Researcher: The target is the C-terminal domain of a bacterial His/Gly/Thr/Pro-type tRNA ligase: LGVERLFLSIVTEAYDEEELVSTDKNGNEKKETRTVMHFHPALAPYKAAVLPLVKKLTPKAEEVYDMLSKKFMVDFDEAGTIGKRYRRQDEIGTPFCITYDFDTLEKDNCVTVRDRDTMQQERVAIDDLVAYLEAKIQF

The starting design is an 87-residue minibinder: NKSKREKLIELLSYYILKFIKLDKKFIKAAKKFLEENEDREDFTPDELLDYMLKNYFKTEKEKKKAREFAESLKNFREAFEKILESQ

Structure prediction before any mutation:
């Protein structure tokens, strides 16, 4: 397979648009379109993005970002709601969003890791993040 | 010391990042091009560009994006080959 065909195939196969349907408090149907690049994590430009829940937490979230950046291409996103940040990262194919919240700071030293493809979330200890990402981006 | 495989994957990721945020129109055109050329092992960036300009991209903004993408594919090919030729 040629180089140009390989590149184009990777990009076109990853691209998807999904309709997300929810219900507001009045029972009305709410629809939005999610654009996502489903890159294998090894091929994704950023392996993860670090998200402080609120700006007060930015200095602590930056410590996590700095630690992960030593081994991985990592983005940092502090603008807008967490949901909007997920959408921006989905659009560039970031497989994992890592949210630093108040429970991280005050309780358990765990962050929320959101999987791009399943949209499921789990709590992962900061000390385990490097191993977590290494396991997921393995070829 | 990074292997050739690791260098090539990083190169691919770098070029994806440069042109991420492709839109639905581009993806549709690219998929159609791949389908119409499925029997070929490869194509040149200029062939893809000509296809895009002729069939899908009409505004100057769209044409500029298509030309930038084709140029990036040329640069990607050159960098890819240099990695393969390295010791």
């Amino acid at each position: 397979l040629g180089v140009e065909r390989l590149f184009l195939s990777i990009v076109t196969e990853a691209y998807d648009e999904e309709e997300l349907v929810s219900t507001d408090k009045n029972g009305n149907e709410k629809k939005e379109t999610r654009t996502v690049m489903h890159f294998h994590p090894a091929l994704a430009p950023y392996k993860a993005a670090v998200l402080p829940l609120v700006k007060k937490l930015t200095p602590k979230a930056e410590e996590v970002y700095d630690m992960l950046s030593k081994k991985f291409m990592v983005d940092f996103d502090e603008a807008g709601t967490i949901g909007k940040r997920y959408r921006r990262q989905d659009e560039i194919g970031t497989p994992f969003c890592i949210t630093y919240d108040f429970d991280t700071l005050e309780k358990d030293n765990c962050v929320t890791v959101r999987d791009r493809d399943t949209m499921q979330q789990e709590r992962v200890a900061i000390d385990d993040l490097v191993a977590y990402l290494e396991a997921k981006i393995q070829f | 010391n990074k292997s050739k495989r690791e260098k090539l994957i990083e190169l691919l990721s770098y070029y994806i990042l440069k042109f991420i945020k492709l839109d639905k129109k581009f993806i549709k055109a690219a998929k159609k091009f791949l389908e119409e050329n499925e029997d070929r092992e490869d194509f040149t960036p200029d062939e893809l560009l000509d296809y895009m300009l002729k069939n899908y991209f009409k505004t100057e903004k769209e044409k500029k994006k298509a030309r930038e993408f084709a140029e990036s594919l040329k640069n990607f090919r050159e960098a890819f080959e240099k990695i393969l030729e390295s010791q």

How does it sit?

Modeller: Every structure and binding outcome here comes from computation, with no measurement behind it. Four binder helices and a loop gather around the target's N-terminal helix. Binder L12, Y15, I16, F69, L73 and F76 surround target F7, while binder A30, L34, F43 and L48 cover target L8. Binder helix 1 also reaches the target loop around P45.

Researcher: Does the S13D, R77L mutant bind more tightly than the start?

Modeller: No, it is predicted to bind less tightly. Binder position 13 trades a hydrogen bond to the backbone of target L43 for contact with target P45 and a salt bridge to K47. Binder L77 still touches target V3 and E4, but cannot keep arginine's salt bridge to E4. The start remains the current lead.

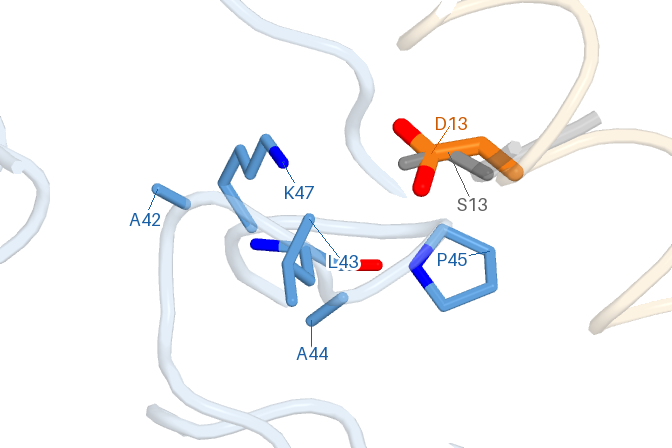
S13D beside target L43, P45 and K47, with the old side chain gray, the new one orange and target residues blue. Here and below, any dashes link polar atoms that lie close in one sampled model; a bond that most other predictions lack is treated as absent in the text.

Researcher: Do L12A and L34I give better affinity?

Modeller: No, poorer predicted affinity. Binder L12 lies against target F7 and I10, whereas alanine only grazes F7. Binder I34 keeps leucine's contacts with target R5 and L8, so the shortened side chain at 12 is the more visible loss, though either could matter.

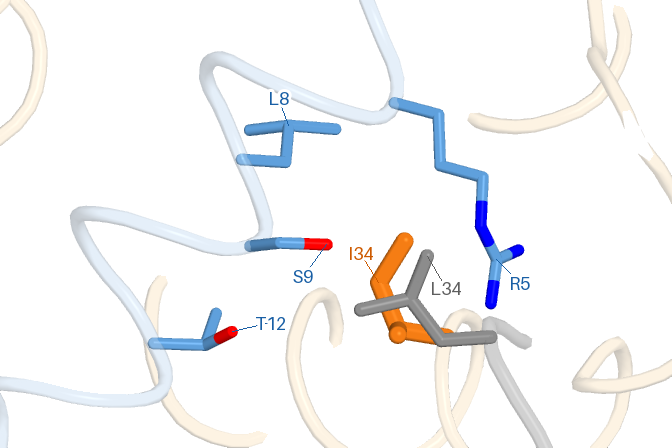
L34I with target R5, L8, S9 and T12.

Researcher: I'm deciding whether to order I16A with F76A. Better or worse?

Modeller: Better; predicted binding improves, and this becomes the current lead. Binder A16 keeps target F7 but gives up F39 and P45, and A76 lets go of target V3 and F7. The pose shifts: binder R5 hydrogen-bonds to the backbone of target L1, binder L8 meets target V3, and binder L17 reaches target F39. Removing bulk may let the binder settle differently.

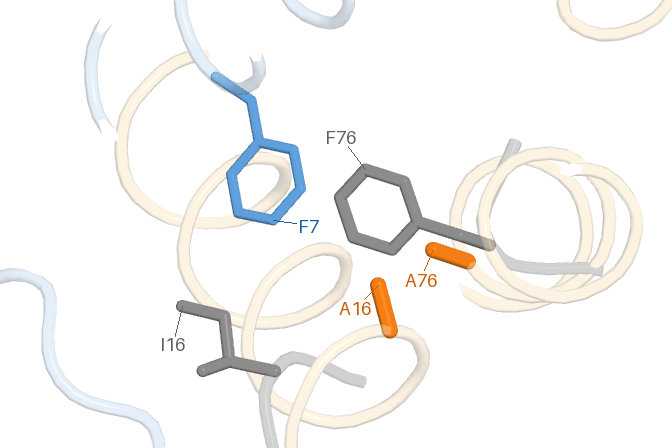
I16A and F76A near target F7, with the old binder laid onto the new pose.

Researcher: If I27M with L73I were built, would it beat the current lead?

Modeller: Probably not; it is predicted to fall short. Binder M27 adds target V11 to the existing T12 and Y15 contacts, but binder position 73 moves from target F7 to E4. Exchanging an aromatic neighbour for a charged one may suit a hydrophobic side chain poorly.

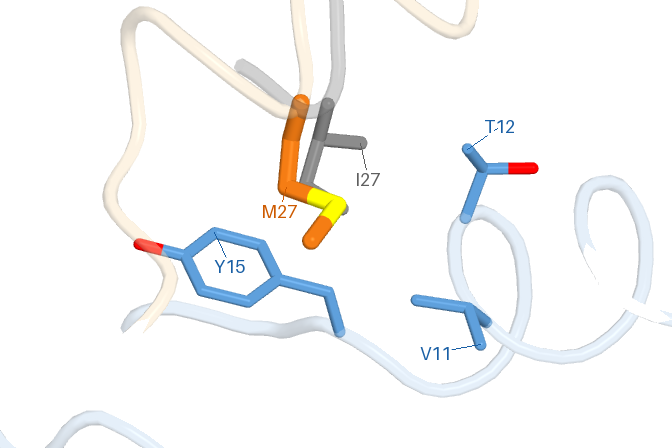
I27M with target V11, T12 and Y15.

Researcher: Does the D23W, L34G mutant bind more tightly?

Modeller: No, far less tightly by prediction, and it has no reliable placement on the target. Binder D23 only brushes target Y15 in the current lead, while L34 rests on target R5, L8 and S9. Glycine removes that side chain and could also loosen the binder's helix.

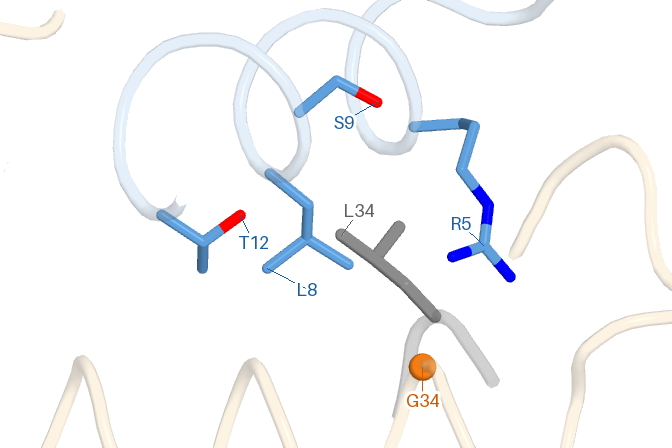
L34G with target R5, L8, S9 and T12.

Researcher: Do K31N and L34R improve affinity?

Modeller: No, predicted affinity is much poorer. Binder position 31 touches target T12 either way. Binder R34 gains hydrogen bonds to target S9 and T12 and a salt bridge to E13, but loses leucine's packing and backbone hydrogen bond with target R5. The new polar contacts may be a poor substitute.

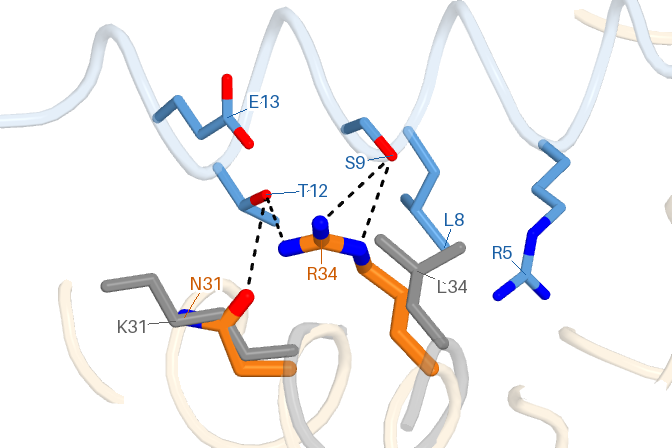
L34R and K31N with target R5, L8, S9, T12 and E13.

Researcher: Should I order S13E with F69I?

Modeller: Predicted binding drops sharply, so no. Binder E13 touches target P45 as serine does, bringing a charge there without a salt bridge. Binder I69 loses phenylalanine's contact with target L8. Both could weaken a largely nonpolar interface.

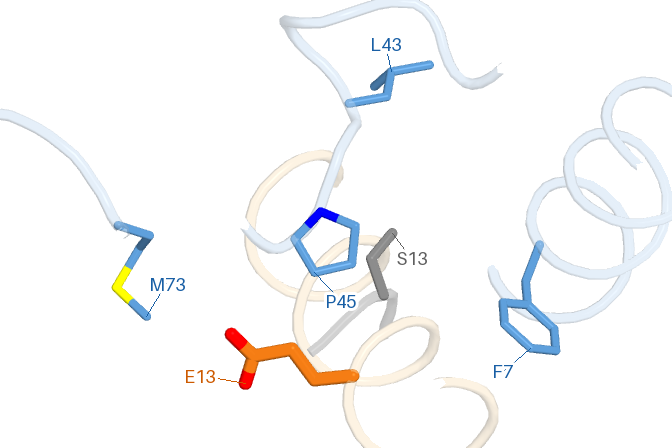
S13E with target F7, L43, P45 and M73.

Researcher: Would R5K with K18W beat the current lead?

Modeller: Probably not; it is expected to fall far short. Binder K5 loses arginine's hold on target V3 and the L1 backbone. Binder K18 lightly touches target Y46 and I92, and tryptophan finds no lasting partner. The pose also shifts, taking binder L17 off target F39.

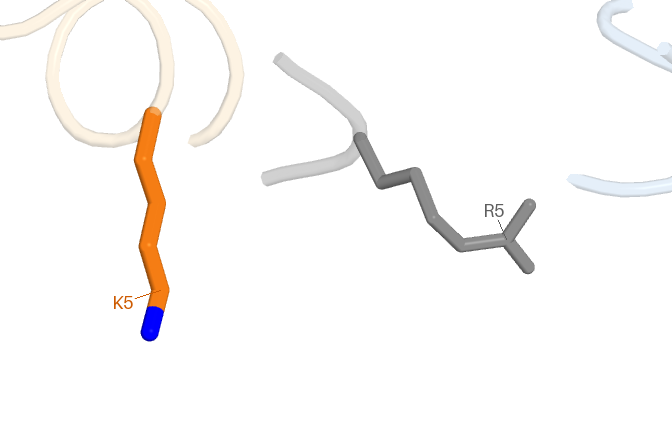
R5K, with the old binder laid onto the new pose and no target residue near enough to draw.

Researcher: Does the E10F, F43Y mutant bind more tightly?

Modeller: No, much less tightly in the prediction. Binder E10 only skims target A42 and K47, while F10 settles against target P45 and M73. Binder Y43 keeps target E4 and R5 and hydrogen-bonds to the R5 backbone, but loses L8. That hydrophobic contact may matter more than the gains.

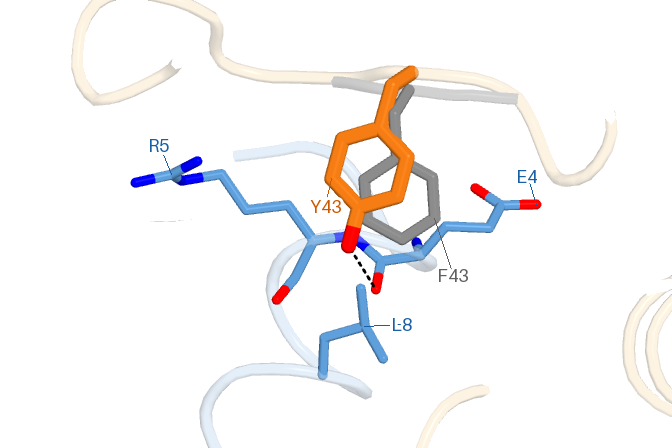
F43Y with target E4, R5 and L8.

Researcher: Do E41M and D42N give better affinity?

Modeller: No, about equal predicted affinity, so the current lead stays. Binder M41 preserves the contact with target L1 and the backbone hydrogen bond to G2. Binder N42 replaces a like-charge encounter with target E4 by a hydrogen bond. That looks favorable, but brings no clear net gain.

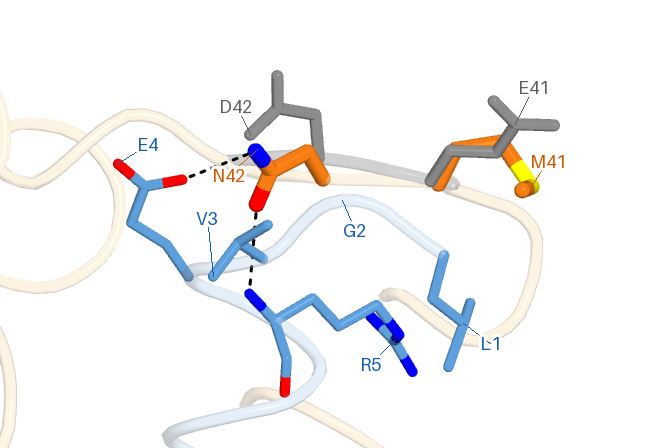
D42N and E41M with target L1 through R5.

Researcher: Is S13I with E41D a better or worse one to order?

Modeller: Better; computed binding improves, and both replacements carry forward in the current lead. Binder S13 touches only target P45, whereas isoleucine also reaches F7 and F39, plausibly filling a hydrophobic patch. Binder D41 loses target L1 but keeps its backbone bond to G2. Neither replacement appears alone, so the credit is uncertain.

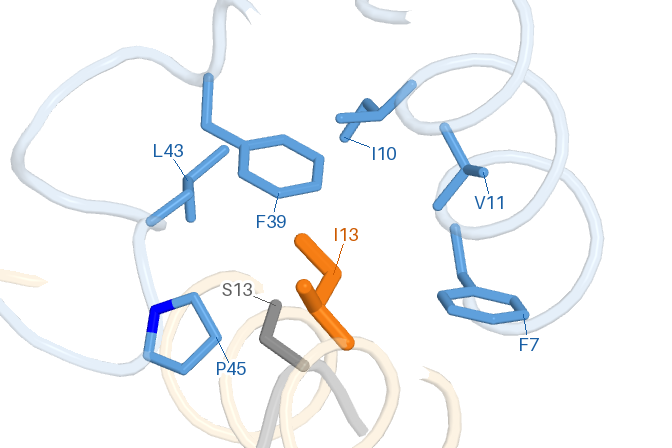
S13I with target F7, F39, L43 and P45.

Researcher: If built, would L22I with F43K outdo the current lead?

Modeller: Probably not; predictions put it far behind. Binder I22 keeps target V11 but loses M37. Binder K43 gives up all of phenylalanine's contacts with target E4, R5 and L8. Neighbouring binder hydrogen bonds to the target G2 and V3 backbone go too, suggesting that the ring helps position this loop.

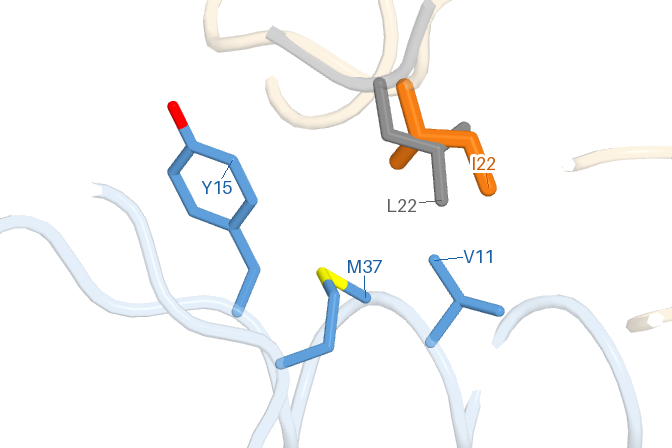
L22I with target V11, Y15 and M37.

Researcher: Does the E10N, F43Y mutant bind more tightly?

Modeller: No, it is modelled as binding far less tightly. In the current lead, binder E10 touches target L43 and forms a salt bridge with K47. Asparagine exchanges those for a hydrogen bond to the target A44 backbone. Binder Y43 again misses target L8, making tyrosine a suspect, though both its appearances include a replacement at 10.

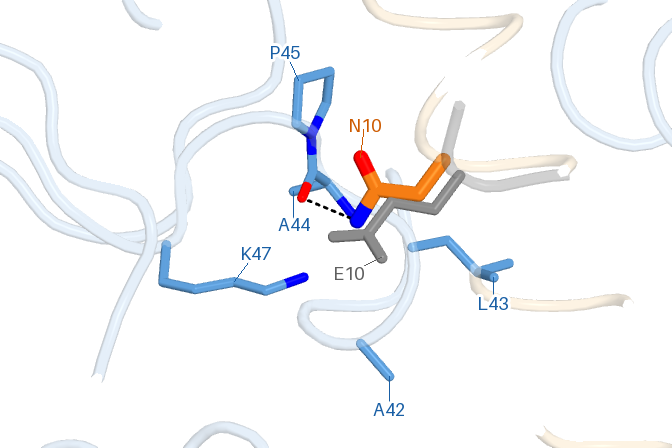
E10N with target L43, A44 and K47.

Researcher: Do L12K and I13L improve affinity?

Modeller: No, predicted affinity is about equal, and neither is kept. Binder K12 retains target F7, probably through its hydrocarbon stem, and adds V3 and a salt bridge to E4. Binder L13 keeps target F7, F39 and P45 and adds L43. Elsewhere, binder I9 and A16 lose contacts, perhaps offsetting the gains.

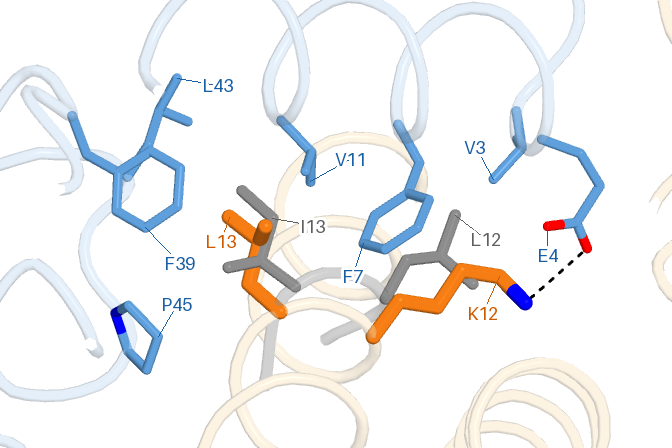
I13L and L12K with target V3, E4, F7, F39, L43 and P45.

Researcher: What about ordering I27V with L34W?

Modeller: Much worse; predicted binding drops. Binder V27 retains target T12 and Y15. Binder W34 keeps target R5 and L8 and adds S9, but loses the backbone hydrogen bond to R5. The large ring may push the chains out of their close fit.

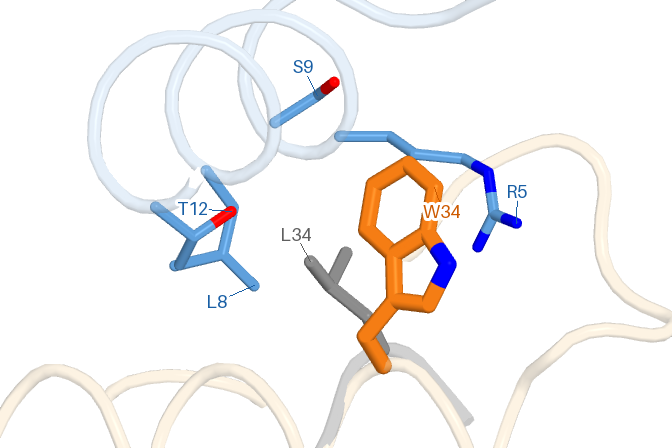
L34W with target R5, L8, S9 and T12.

Researcher: Would L34K with L48H beat the current lead?

Modeller: Probably not; it is predicted to fall far short, with no dependable docking arrangement. Both binder leucines normally cover target L8, and L34 also holds target R5. More polar side chains probably suit that hydrophobic spot badly, and lysine brings a positive charge toward the target's arginine.

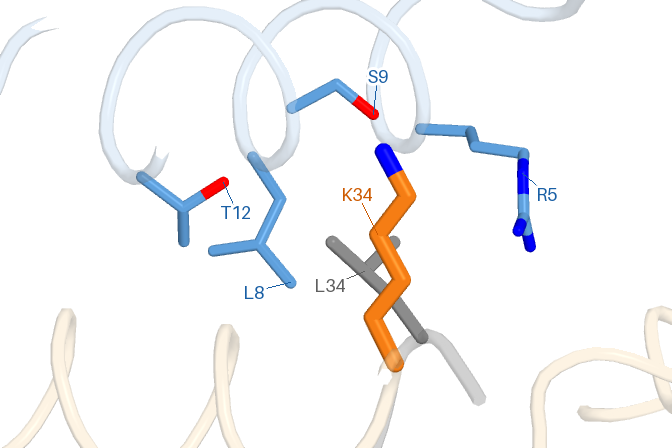
L34K laid onto the earlier design's pose, with target R5, L8, S9 and T12.

Researcher: Does the L17Y, N37A mutant bind more tightly?

Modeller: No, less tightly by prediction. Binder Y17 keeps target F39 but exchanges P45 and I92 for V11 and M37, perhaps because the ring cannot sit where leucine does. Binder A37 preserves the backbone hydrogen bond to target R5, although the one from binder R40 disappears.

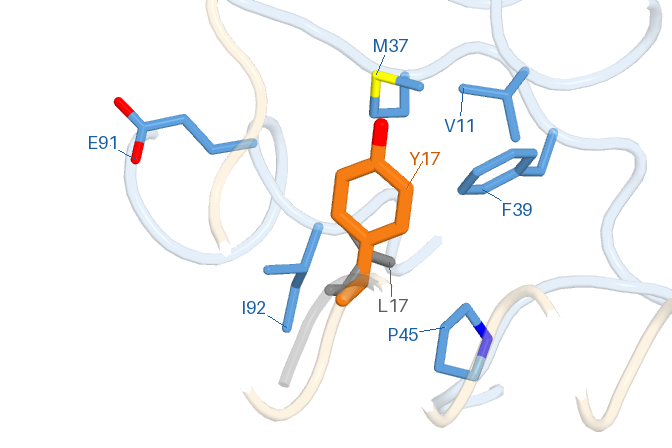
L17Y with target V11, M37, F39, P45 and I92.

Researcher: Do F33T and F43I give better affinity?

Modeller: No, far poorer computed affinity. Binder position 33 loses a marginal contact with target L8. Binder I43 leaves target R5 and L8 and scarcely reaches E4, while binder D42 loses target G2 and V3. Hydrophobic character alone seems insufficient at 43.

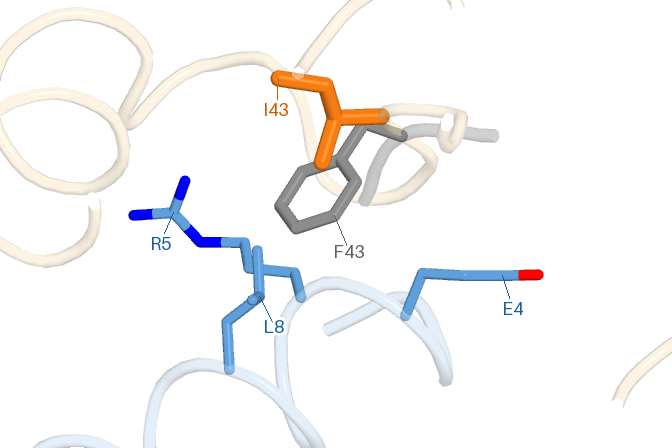
F43I with target E4, R5 and L8.

Researcher: Would L12I with F43L be a better order?

Modeller: Worse; predicted binding drops. Binder I12 keeps target F7 and adds V3, but binder L43 merely brushes target L1 and R5, losing E4 and L8. Backbone hydrogen bonds from binder L34 and D41 also vanish. Leucine appears to lack the ring's reach.

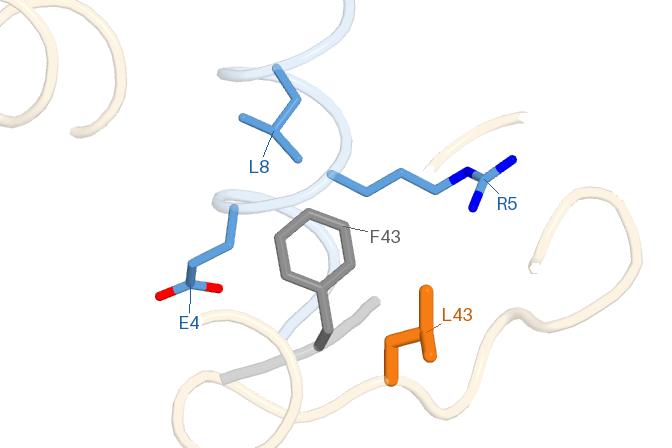
F43L with target E4, R5 and L8.

Researcher: Which design comes out best overall?

Modeller: The one carrying S13I, I16A, E41D and F76A. It is predicted to bind far better than the start, with a confidently modelled interface: NKSKREKLIELLIYYALKFIKLDKKFIKAAKKFLEENEDRDDFTPDELLDYMLKNYFKTEKEKKKAREFAESLKNAREAFEKILESQ

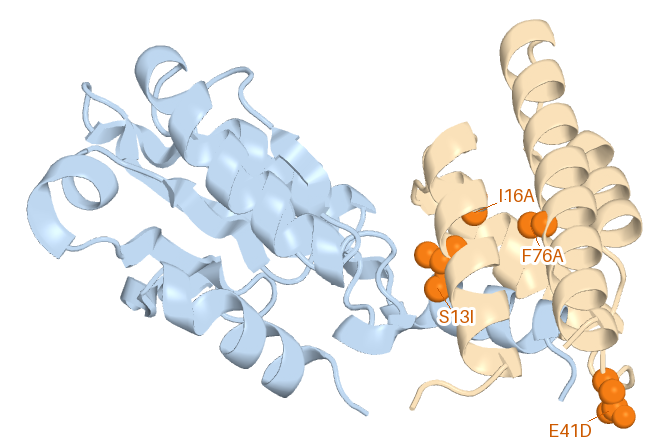
The whole final complex, target pale blue and binder pale orange, with side chains that differ from the start as orange spheres.

Researcher: What does this target want from a binder?

Modeller: The predictions favor close hydrophobic packing around target F7 and L8. On the F7 side, they favor isoleucine or leucine at binder 13, reaching target F39 and P45, with binder L17 alongside and alanines at 16 and 76. Binder 12 seems to need enough length to lie against F7.

On the L8 side, they favor binder L34 and F43, supported by L48. Every mutant altering 34 or 43 fares worse, and every modelled substitute at 43 loses target L8. Around this core, the favored design holds target R5 through the backbone of binder 34, 37 and 40, and pairs binder E10 with target K47 and binder R77 with target E4.

Since replacements come in pairs, these preferences are inferences. They argue against acidic residues at binder 13, against glycine, charge or extra bulk at 34, and against giving up hydrophobic packing just to add polar contacts.